The target is a DUF4258 domain-containing protein from Candidatus Daviesbacteria, and the binder is a nanobody that has to settle on an awkward surface. Much of that surface is basic, with lysines and arginines spread over a helix, several strands and the loops between them. Among these charges lie a few acids, such as the target's Glu17 and Glu43, and greasy or aromatic patches built from residues such as Leu21, Ile71, Tyr74 and Pro75. A good binder must therefore answer positive charge in some places and fill oily hollows in others, often with neighboring side chains of the same loop.

Target sequence: MVIKYTKHVYDKLKLQEIIELKINLKTIAGILKNPNTVDESIEPHQSIGSLSRTLSLSVIWKREDGIIKVITFYPARKGRYESKILRRR

Starting nanobody: EVQLVESGGGLVQAGGSLRLFCAASGFTDSNPMNAWLRQAPGKRREWVALIFPSGGTYYADSVKDRFTISRDNAKNTVSLQMNSLKPEDTAIYFCAREHFLEGLLWGQGTQVTVSS

Predicted structure:
Amino acid sequence: MVIKYTKHVYDKLKLQEIIELKINLKTIAGILKNPNTVDESIEPHQSIGSLSRTLSLSVIWKREDGIIKVITFYPARKGRYESKILRRR
Amino acid sequence: EVQLVESGGGLVQAGGSLRLFCAASGFTDSNPMNAWLRQAPGKRREWVALIFPSGGTYYADSVKDRFTISRDNAKNTVSLQMNSLKPEDTAIYFCAREHFLEGLLWGQGTQVTVSS
């Protein structure tokens, strides 16, 4: 599995809040190799894995010339993959 | 309280253009990813365009070279310029913003309908 990362991913990994969650390239690669959930029906694709008992990590990626390119990632409290902004009144 | 509000949707003929706007309020974090997603009837939501804090962008292959995402930090808005519209671009368009540890937050959406 050959994985490449965008400049944005490298920049985000330097953020103190990301470092404190112990998210690094190994974390992202681990989720790509063994995700809890994968959705390849949409582009770019989404893989979700566990960071801890309370946190998940979403990895947004696409396949490009046989290579996995990671576009972005974001942590979230488990059970929170969608907006909390009111969708119904 | 945080809020995202989309506007600018409507009915347009194939080949035409529209510009969508997303106004954000109440956010205190300083390095969000912003995005536009869309959902056509009977389909799952899909990514359209992303813009990163650095200004870098990503576009779905189906919209590349036709759509442009941009951000105005002074007005706290994100926009999507949509050119050369096709009937398959018909969907509800949602703006989204990363909110730390909450995932992506997105608004109620704005309808875009492209007639042939």
């Amino acid at each position: 599995m050959v994985i490449k990362y965008t400049k944005h991913v490298y920049d985000k990994l330097k953020l103190q809040e990301i470092i404190e969650l112990k998210i690094n390239l190994k974390t992202i690669a681990g989720i790509l190799k063994n995700p809890n959930t994968v959705d390849e029906s949409i582009e770019p694709h989404q893989s979700i894995g566990s960071l801890s008992r309370t946190l998940s990590l979403s990895v947004i990626w696409k396949r490009e010339d046989g290579i996995i390119k990671v576009i972005t990632f974001y942590p979230a409290r488990k059970g929170r993959y969608e907006s909390k902004i009111l969708r119904r009144r | 309280e945080v809020q995202l509000v989309e506007s600018g949707g409507g009915l347009v003929q194939a080949g035409g253009s529209l510009r969508l706007f997303c106004a954000a309020s109440g956010f205190t974090d300083s390095n969000p990813m912003n995005a536009w997603l869309r959902q056509a009837p009977g389909k799952r939501r899909e990514w359209v365009a992303l813009i990163f804090p650095s200004g870098g962008t990503y576009y779905a292959d189906s919209v590349k070279d036709r759509f442009t995402i941009s951000r105005d930090n002074a007005k706290n808005t994100v926009s999507l310029q949509m050119n050369s519209l096709k009937p398959e671009d018909t969907a509800i368009y949602f703006c989204a913003r990363e909110h730390f540890l909450e995932g992506l937050l997105w608004g109620q959406g704005t309808q875009v309908t492209v007639s042939s």

Everything here is computed: the structures are models, and each outcome reflects a predicted interface rather than a measured affinity. Residues are numbered sequentially along each chain, so nanobody positions may differ from antibody numbering schemes.

In the starting model, the binder's third CDR loop does much of the work. Its Glu98 and Glu102 face target lysine and arginines, while Phe100 and Leu101 sit against hydrophobic surface. The second CDR loop and the framework cover the target's strands and the loop around Pro44. Each step below edits the running best, meaning the best design so far.

## Step 1: Phe100Met

The Phe100Met variant of this binder is predicted to be no different from the running best in binding, so the edit is not carried forward. Position 100 is in the third CDR loop, where the phenylalanine lies against the target's Glu17 and Leu21, on a helix, and Pro75, on a strand. Methionine keeps the contacts with Glu17 and Pro75 but gives up Leu21. Both side chains are large and hydrophobic, which probably explains why the swap costs so little.

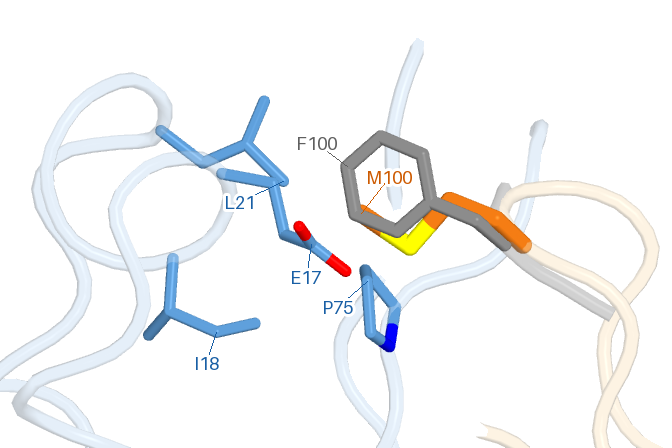
Phe100Met in close-up, with the old side chain in gray, the new one in orange and the target's Glu17, Ile18, Leu21 and Pro75 in blue. Only one of the repeated predictions is pictured each time, with dashes for its possible hydrogen bonds; some don't hold up in repeat predictions, and the text doesn't count them.

## Step 2: Glu102Tyr

With Glu102Tyr assessed, the binder is predicted to underperform the running best, and the glutamate stays. Glu102, also in the third CDR loop, forms salt bridges with the target's Arg77 and Arg80. The tyrosine has no charge to offer them and only grazes the target's Ala76. Nearby, Phe100 loses its contacts with Glu17 and Leu21, and Leu101 loses Pro75. A bulky ring in place of a slim acid may disturb this stretch of the loop, on top of the lost charge pairing.

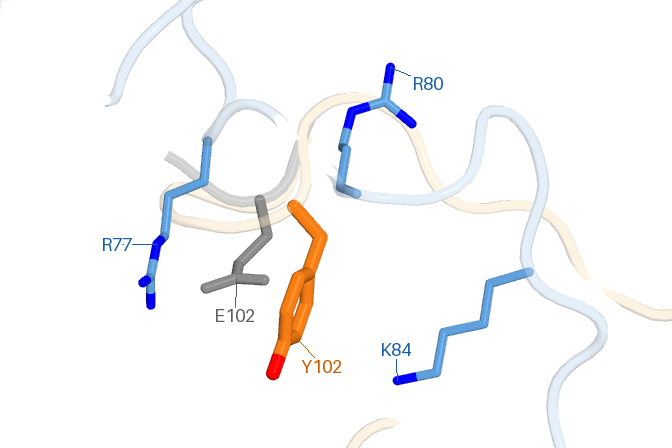
Glu102Tyr beside the target's Arg77, Arg80 and Lys84.

## Step 3: Leu101Ser

The Leu101Ser variant of the binder loses affinity by prediction, and the drop is large, so leucine is kept. Leu101 is at the heart of the third CDR loop. Its side chain nestles among the target's Leu55, Pro75 and Arg77, and its backbone hydrogen-bonds with the backbone of Arg77. Serine leaves only faint contact with Pro75, Ala76 and Arg77, and the backbone bond disappears too. The likely reason is that serine is too small and too polar to fill a greasy site.

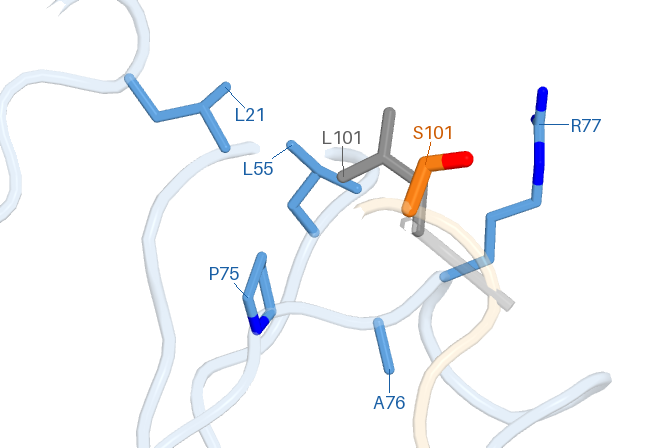
Leu101Ser among the target's Leu21, Leu55, Pro75, Ala76 and Arg77.

## Step 4: Leu104Ile

The Leu104Ile variant of this binder is predicted to be a stronger binder than the running best, and it becomes the new running best. Position 104 is near the end of the third CDR loop, against the target's Tyr74. Isoleucine keeps that contact and adds a backbone hydrogen bond with the target's Ser83. Elsewhere, the binder's Trp106 picks up Lys84, while Trp47 lets go of Ile60. The two side chains are equally greasy and differ only in shape, so the gain plausibly comes from how the loop settles, including the new backbone bond.

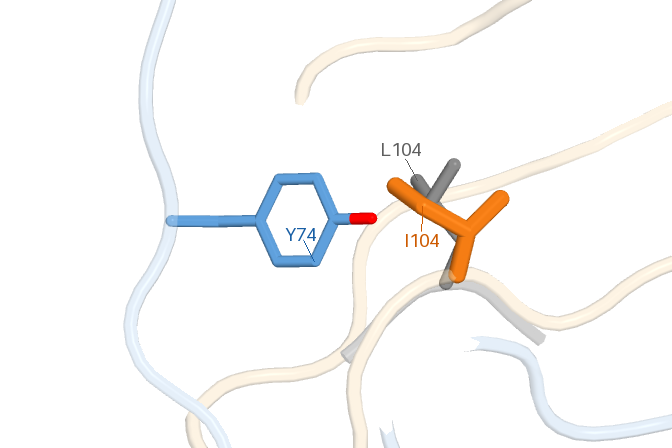
Leu104Ile facing the target's Tyr74.

## Step 5: Glu102Gln

With Glu102Gln assessed, the binder is predicted to perform like the running best, which remains unchanged. This is the position tried in step 2, where the glutamate bridges the target's Arg77 and Arg80. Glutamine has nearly the same size and shape but no charge, and it touches Ala76, Arg77 and Arg80 only lightly. The salt bridges are gone, yet the prediction hardly moves. Set beside the tyrosine result, this suggests that a slim polar side chain is tolerated here and that the charge alone counts for little in the model.

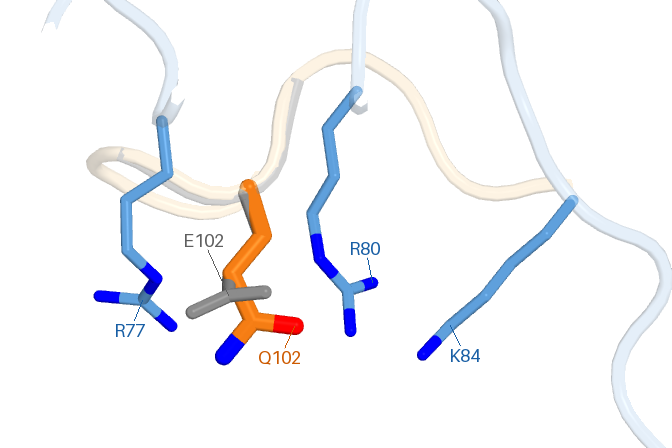
Glu102Gln near the target's Arg77, Arg80 and Lys84.

## Step 6: Glu98Val

The Glu98Val variant of the binder is predicted to lose affinity, again by a large margin, so the glutamate stays. Glu98 opens the third CDR loop's contact with the target, pairing with Lys12 on a helix and resting against Tyr74 on a strand. Valine still touches Tyr74 but cannot pair with Lys12. Other contacts shift as well: Trp47 gains some with Glu43 and Ile60, while Arg44 loses its salt bridge with Asp39 and Trp106 loses Lys84. The simplest inference is that the target's lysine is left facing an oily side chain with no charge to answer it.

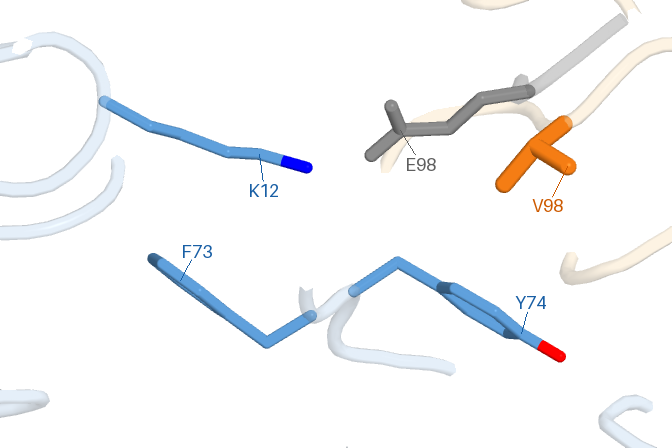
Glu98Val with the target's Lys12, Phe73 and Tyr74.

## Step 7: Tyr58Ser

The Tyr58Ser variant of this binder is predicted to be a weaker binder than the running best, and tyrosine is retained. Tyr58 belongs to the second CDR loop and lies across the target's Pro44, Lys62 and Ile71, a patch that joins a loop to two strands. Serine reaches only Ile71, and weakly. A broad aromatic ring has probably been covering this patch, and serine is too short to replace it.

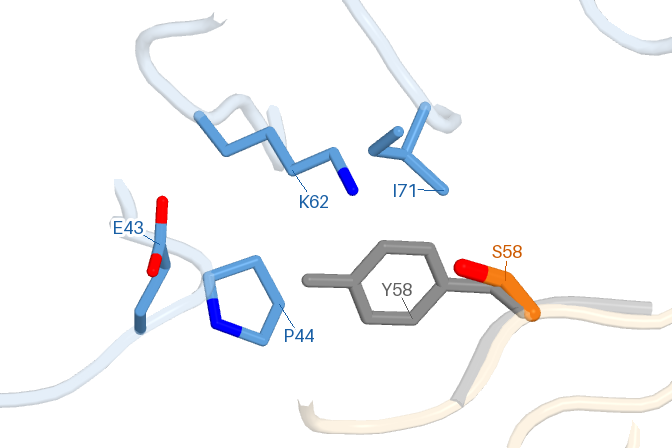
Tyr58Ser over the target's Glu43, Pro44, Lys62 and Ile71.

## Step 8: Phe100Tyr

With Phe100Tyr assessed, the binder is expected to perform like the running best, and phenylalanine is kept. Compared with phenylalanine, tyrosine adds a hydroxyl group to the same ring. It holds on to the target's Glu17 and Leu21 but drops Pro75, while the binder's Leu105 gains contact with Lys84. As with methionine in step 1, one contact is lost without a visible penalty. The site seems to accept any of these three large, mostly hydrophobic side chains.

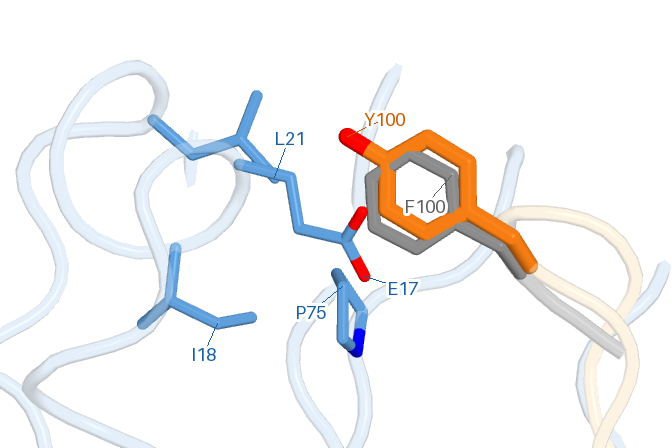
Phe100Tyr against the target's Glu17, Ile18, Leu21 and Pro75.

## Step 9: Leu101Trp

The Leu101Trp variant of the binder loses affinity by a wide margin in the prediction, so leucine stays once more. In the running best, Leu101 touches the target's Pro75 and Arg77 and shares a backbone hydrogen bond with Arg77. Tryptophan keeps that bond but shifts its side-chain contacts to Leu21 and Leu55. New contacts even appear elsewhere, with the binder's Leu4, Glu102 and Leu105 reaching Leu86 or Lys84. More contacts do not mean a better prediction here. Serine was probably too small for this site, and tryptophan is probably too big.

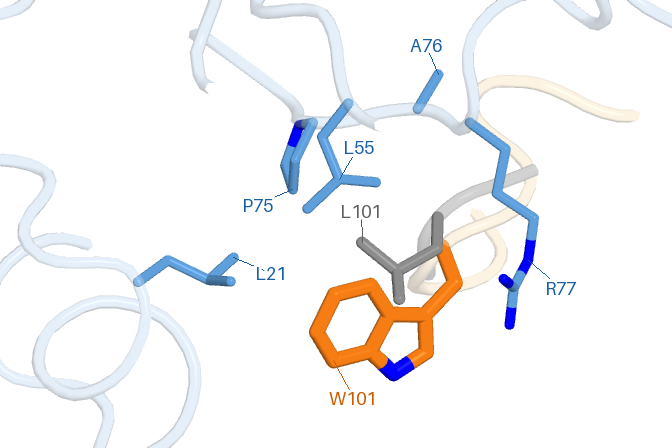
Leu101Trp among the target's Leu21, Leu55, Pro75, Ala76 and Arg77.

## Step 10: Met33Glu

The Met33Glu variant of this binder is predicted to be a stronger binder than the running best, and it takes over that role. Met33, in the first CDR loop, merely rests on the target's Thr72. Glutamate forms a salt bridge with Lys12 and hydrogen bonds with His8, Thr72 and Tyr74. Trp47 also gains contacts with Glu43 and Ile60, while Arg44 gives up its salt bridge with Asp39. An acid likely suits this spot because the surroundings are polar and include a lysine, which methionine could not exploit.

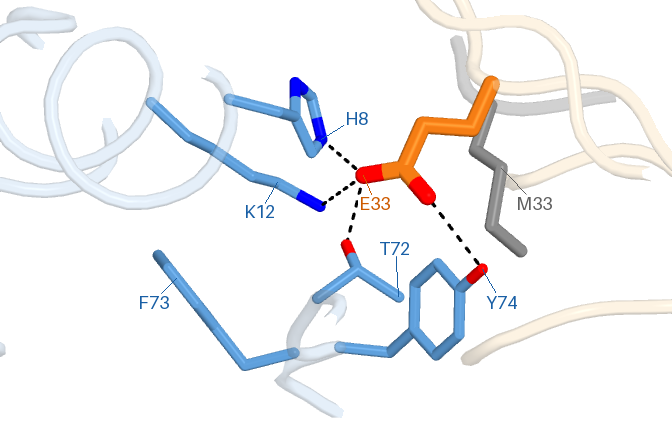
Met33Glu beside the target's His8, Lys12, Thr72, Phe73 and Tyr74.

## Step 11: Tyr58Phe

With Tyr58Phe assessed, the binder is predicted to perform like the running best, and the tyrosine remains. Phenylalanine is tyrosine without the hydroxyl group. It covers the same three target residues, Pro44, Lys62 and Ile71. After the loss seen with serine, this points to the ring as the useful part of the side chain, with the hydroxyl adding little.

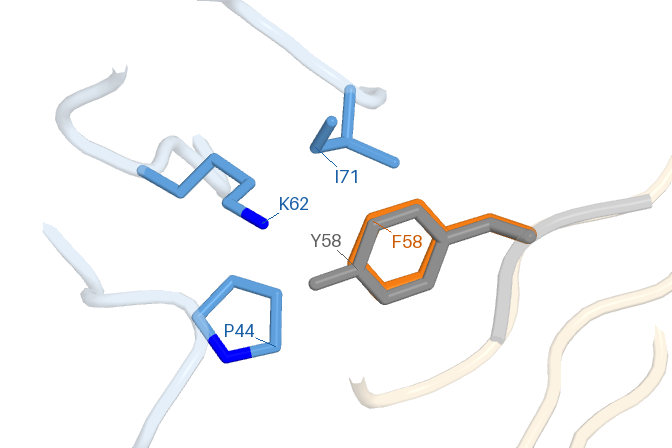
Tyr58Phe over the target's Pro44, Lys62 and Ile71.

## Step 12: Asp29Tyr

The Asp29Tyr variant of the binder gains affinity by prediction and becomes the new running best. Asp29, in the first CDR loop, has no lasting contact with the target. Tyrosine reaches Glu17 on the target's helix, both resting against it and hydrogen-bonding to it. The binder's Asn31 now joins in, touching Leu15 and hydrogen-bonding to Glu17, and Trp47 meets Tyr74. Replacing an acid near an acidic target residue with a neutral side chain that can hydrogen-bond is a plausible reason for the gain.

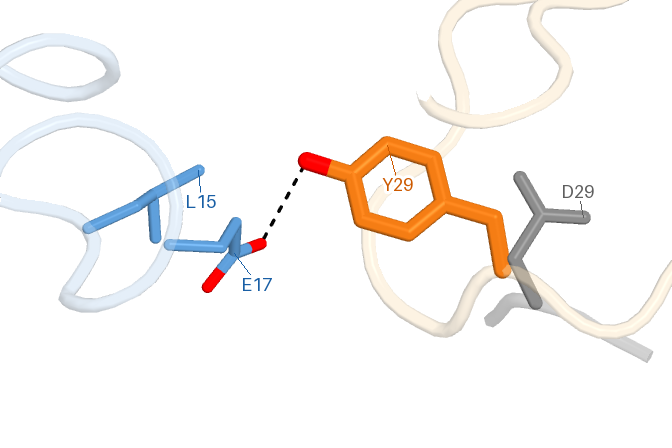
Asp29Tyr with the target's Leu15 and Glu17.

## Step 13: Tyr29His

The Tyr29His variant of this binder is predicted to be a weaker binder than the running best, so the new tyrosine stays. Histidine makes no steady contact with the target, and Glu17 loses its partner at this position. Asn31 also lets go of Leu15 and Glu17, and Leu101 loses Leu21. Histidine is smaller than tyrosine and probably falls short of the helix, taking the support for Asn31 with it.

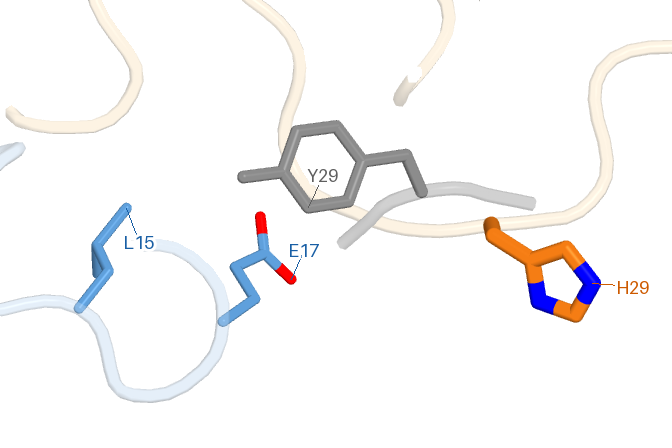
Tyr29His near the target's Leu15 and Glu17.

## Step 14: Tyr58Phe

With Tyr58Phe assessed again, now alongside Tyr29, the binder is predicted to perform like the running best, which is unchanged. The contacts with the target's Pro44, Lys62 and Ile71 are the same before and after. The tyrosine's hydroxyl still appears to be dispensable in this changed setting.

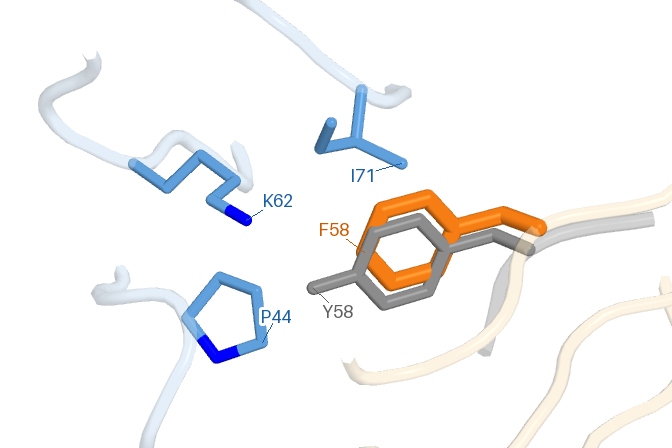
Tyr58Phe, on the later background, over the target's Pro44, Lys62 and Ile71.

## Step 15: Ile104Tyr

The Ile104Tyr variant of the binder keeps its affinity in the prediction, and isoleucine is retained. Tyrosine still lies against the target's Tyr74. However, the binder's Glu33 loses its contacts with that same residue, as does Trp47. Those losses would suggest a weaker design, and the contacts do not explain why the prediction holds steady.

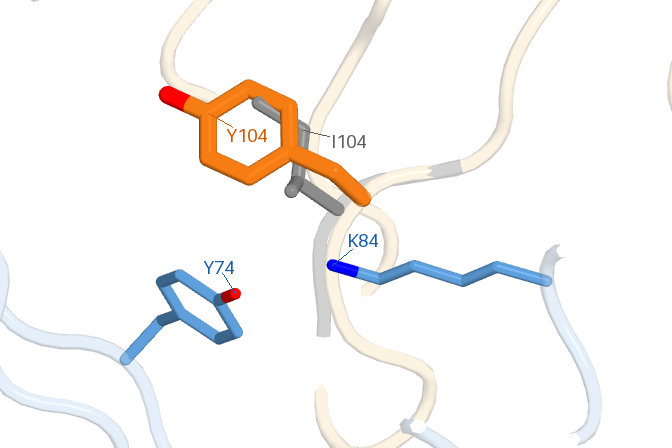
Ile104Tyr with the target's Tyr74 and Lys84.

## Step 16: Asn31Ile

With Asn31Ile assessed, the binder is predicted to underperform the running best, and asparagine stays. Asn31 sits in the first CDR loop, touching the target's Leu15 and hydrogen-bonding to Glu17. Isoleucine has no steady contact with either, and Tyr29 loses its hydrogen bond to Glu17 as well. An oily side chain cannot offer Glu17 a hydrogen bond, which probably accounts for much of the loss.

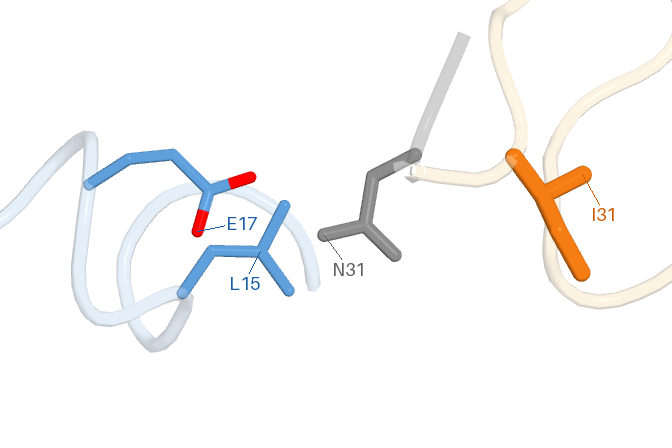
Asn31Ile beside the target's Leu15 and Glu17.

## The design that emerges

The overall best is the design from step 12, which carries Leu104Ile/Met33Glu/Asp29Tyr. It is predicted to be far better than the starting nanobody, and the model is confident about how it sits on the target.

Final nanobody: EVQLVESGGGLVQAGGSLRLFCAASGFTYSNPENAWLRQAPGKRREWVALIFPSGGTYYADSVKDRFTISRDNAKNTVSLQMNSLKPEDTAIYFCAREHFLEGILWGQGTQVTVSS

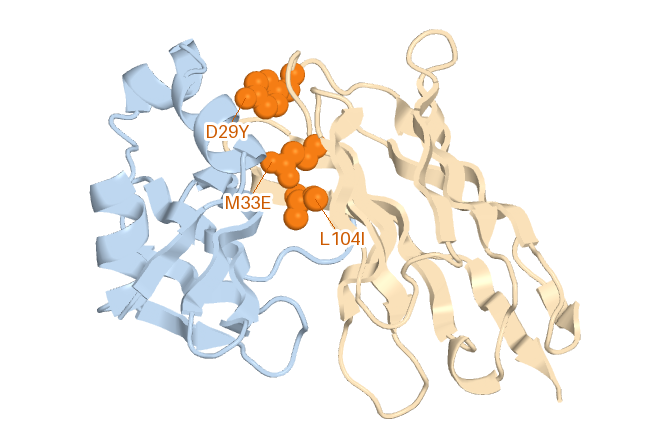
The whole final complex, with the target in pale blue, the binder in pale orange and the side chains that differ from the start as orange spheres.

## What this target wants from a binder

The predictions favor acids around the target's Lys12. Glu98 should stay, since valine there is costly, and Glu33 adds a second partner where methionine offered little. At position 102, near Arg77 and Arg80, glutamate and glutamine do equally well, so the advice is to keep a slim polar side chain and avoid tyrosine.

The target's Glu17 calls for neutral side chains that can hydrogen-bond. Tyr29 and Asn31 seem to work as a pair, because changing either one disturbs the other's contacts. That makes their separate shares hard to judge, but histidine at 29 and isoleucine at 31 are both best avoided.

The greasy sites differ in how strict they are. Position 101 is the most demanding: leucine fits, while serine and tryptophan both fail badly in the predictions. Position 100 accepts phenylalanine, methionine or tyrosine. Position 58 wants an aromatic ring over Pro44, Lys62 and Ile71, with or without a hydroxyl, and not a short serine. At 104, isoleucine is favored over leucine and tyrosine matches it, though the contacts only partly explain why.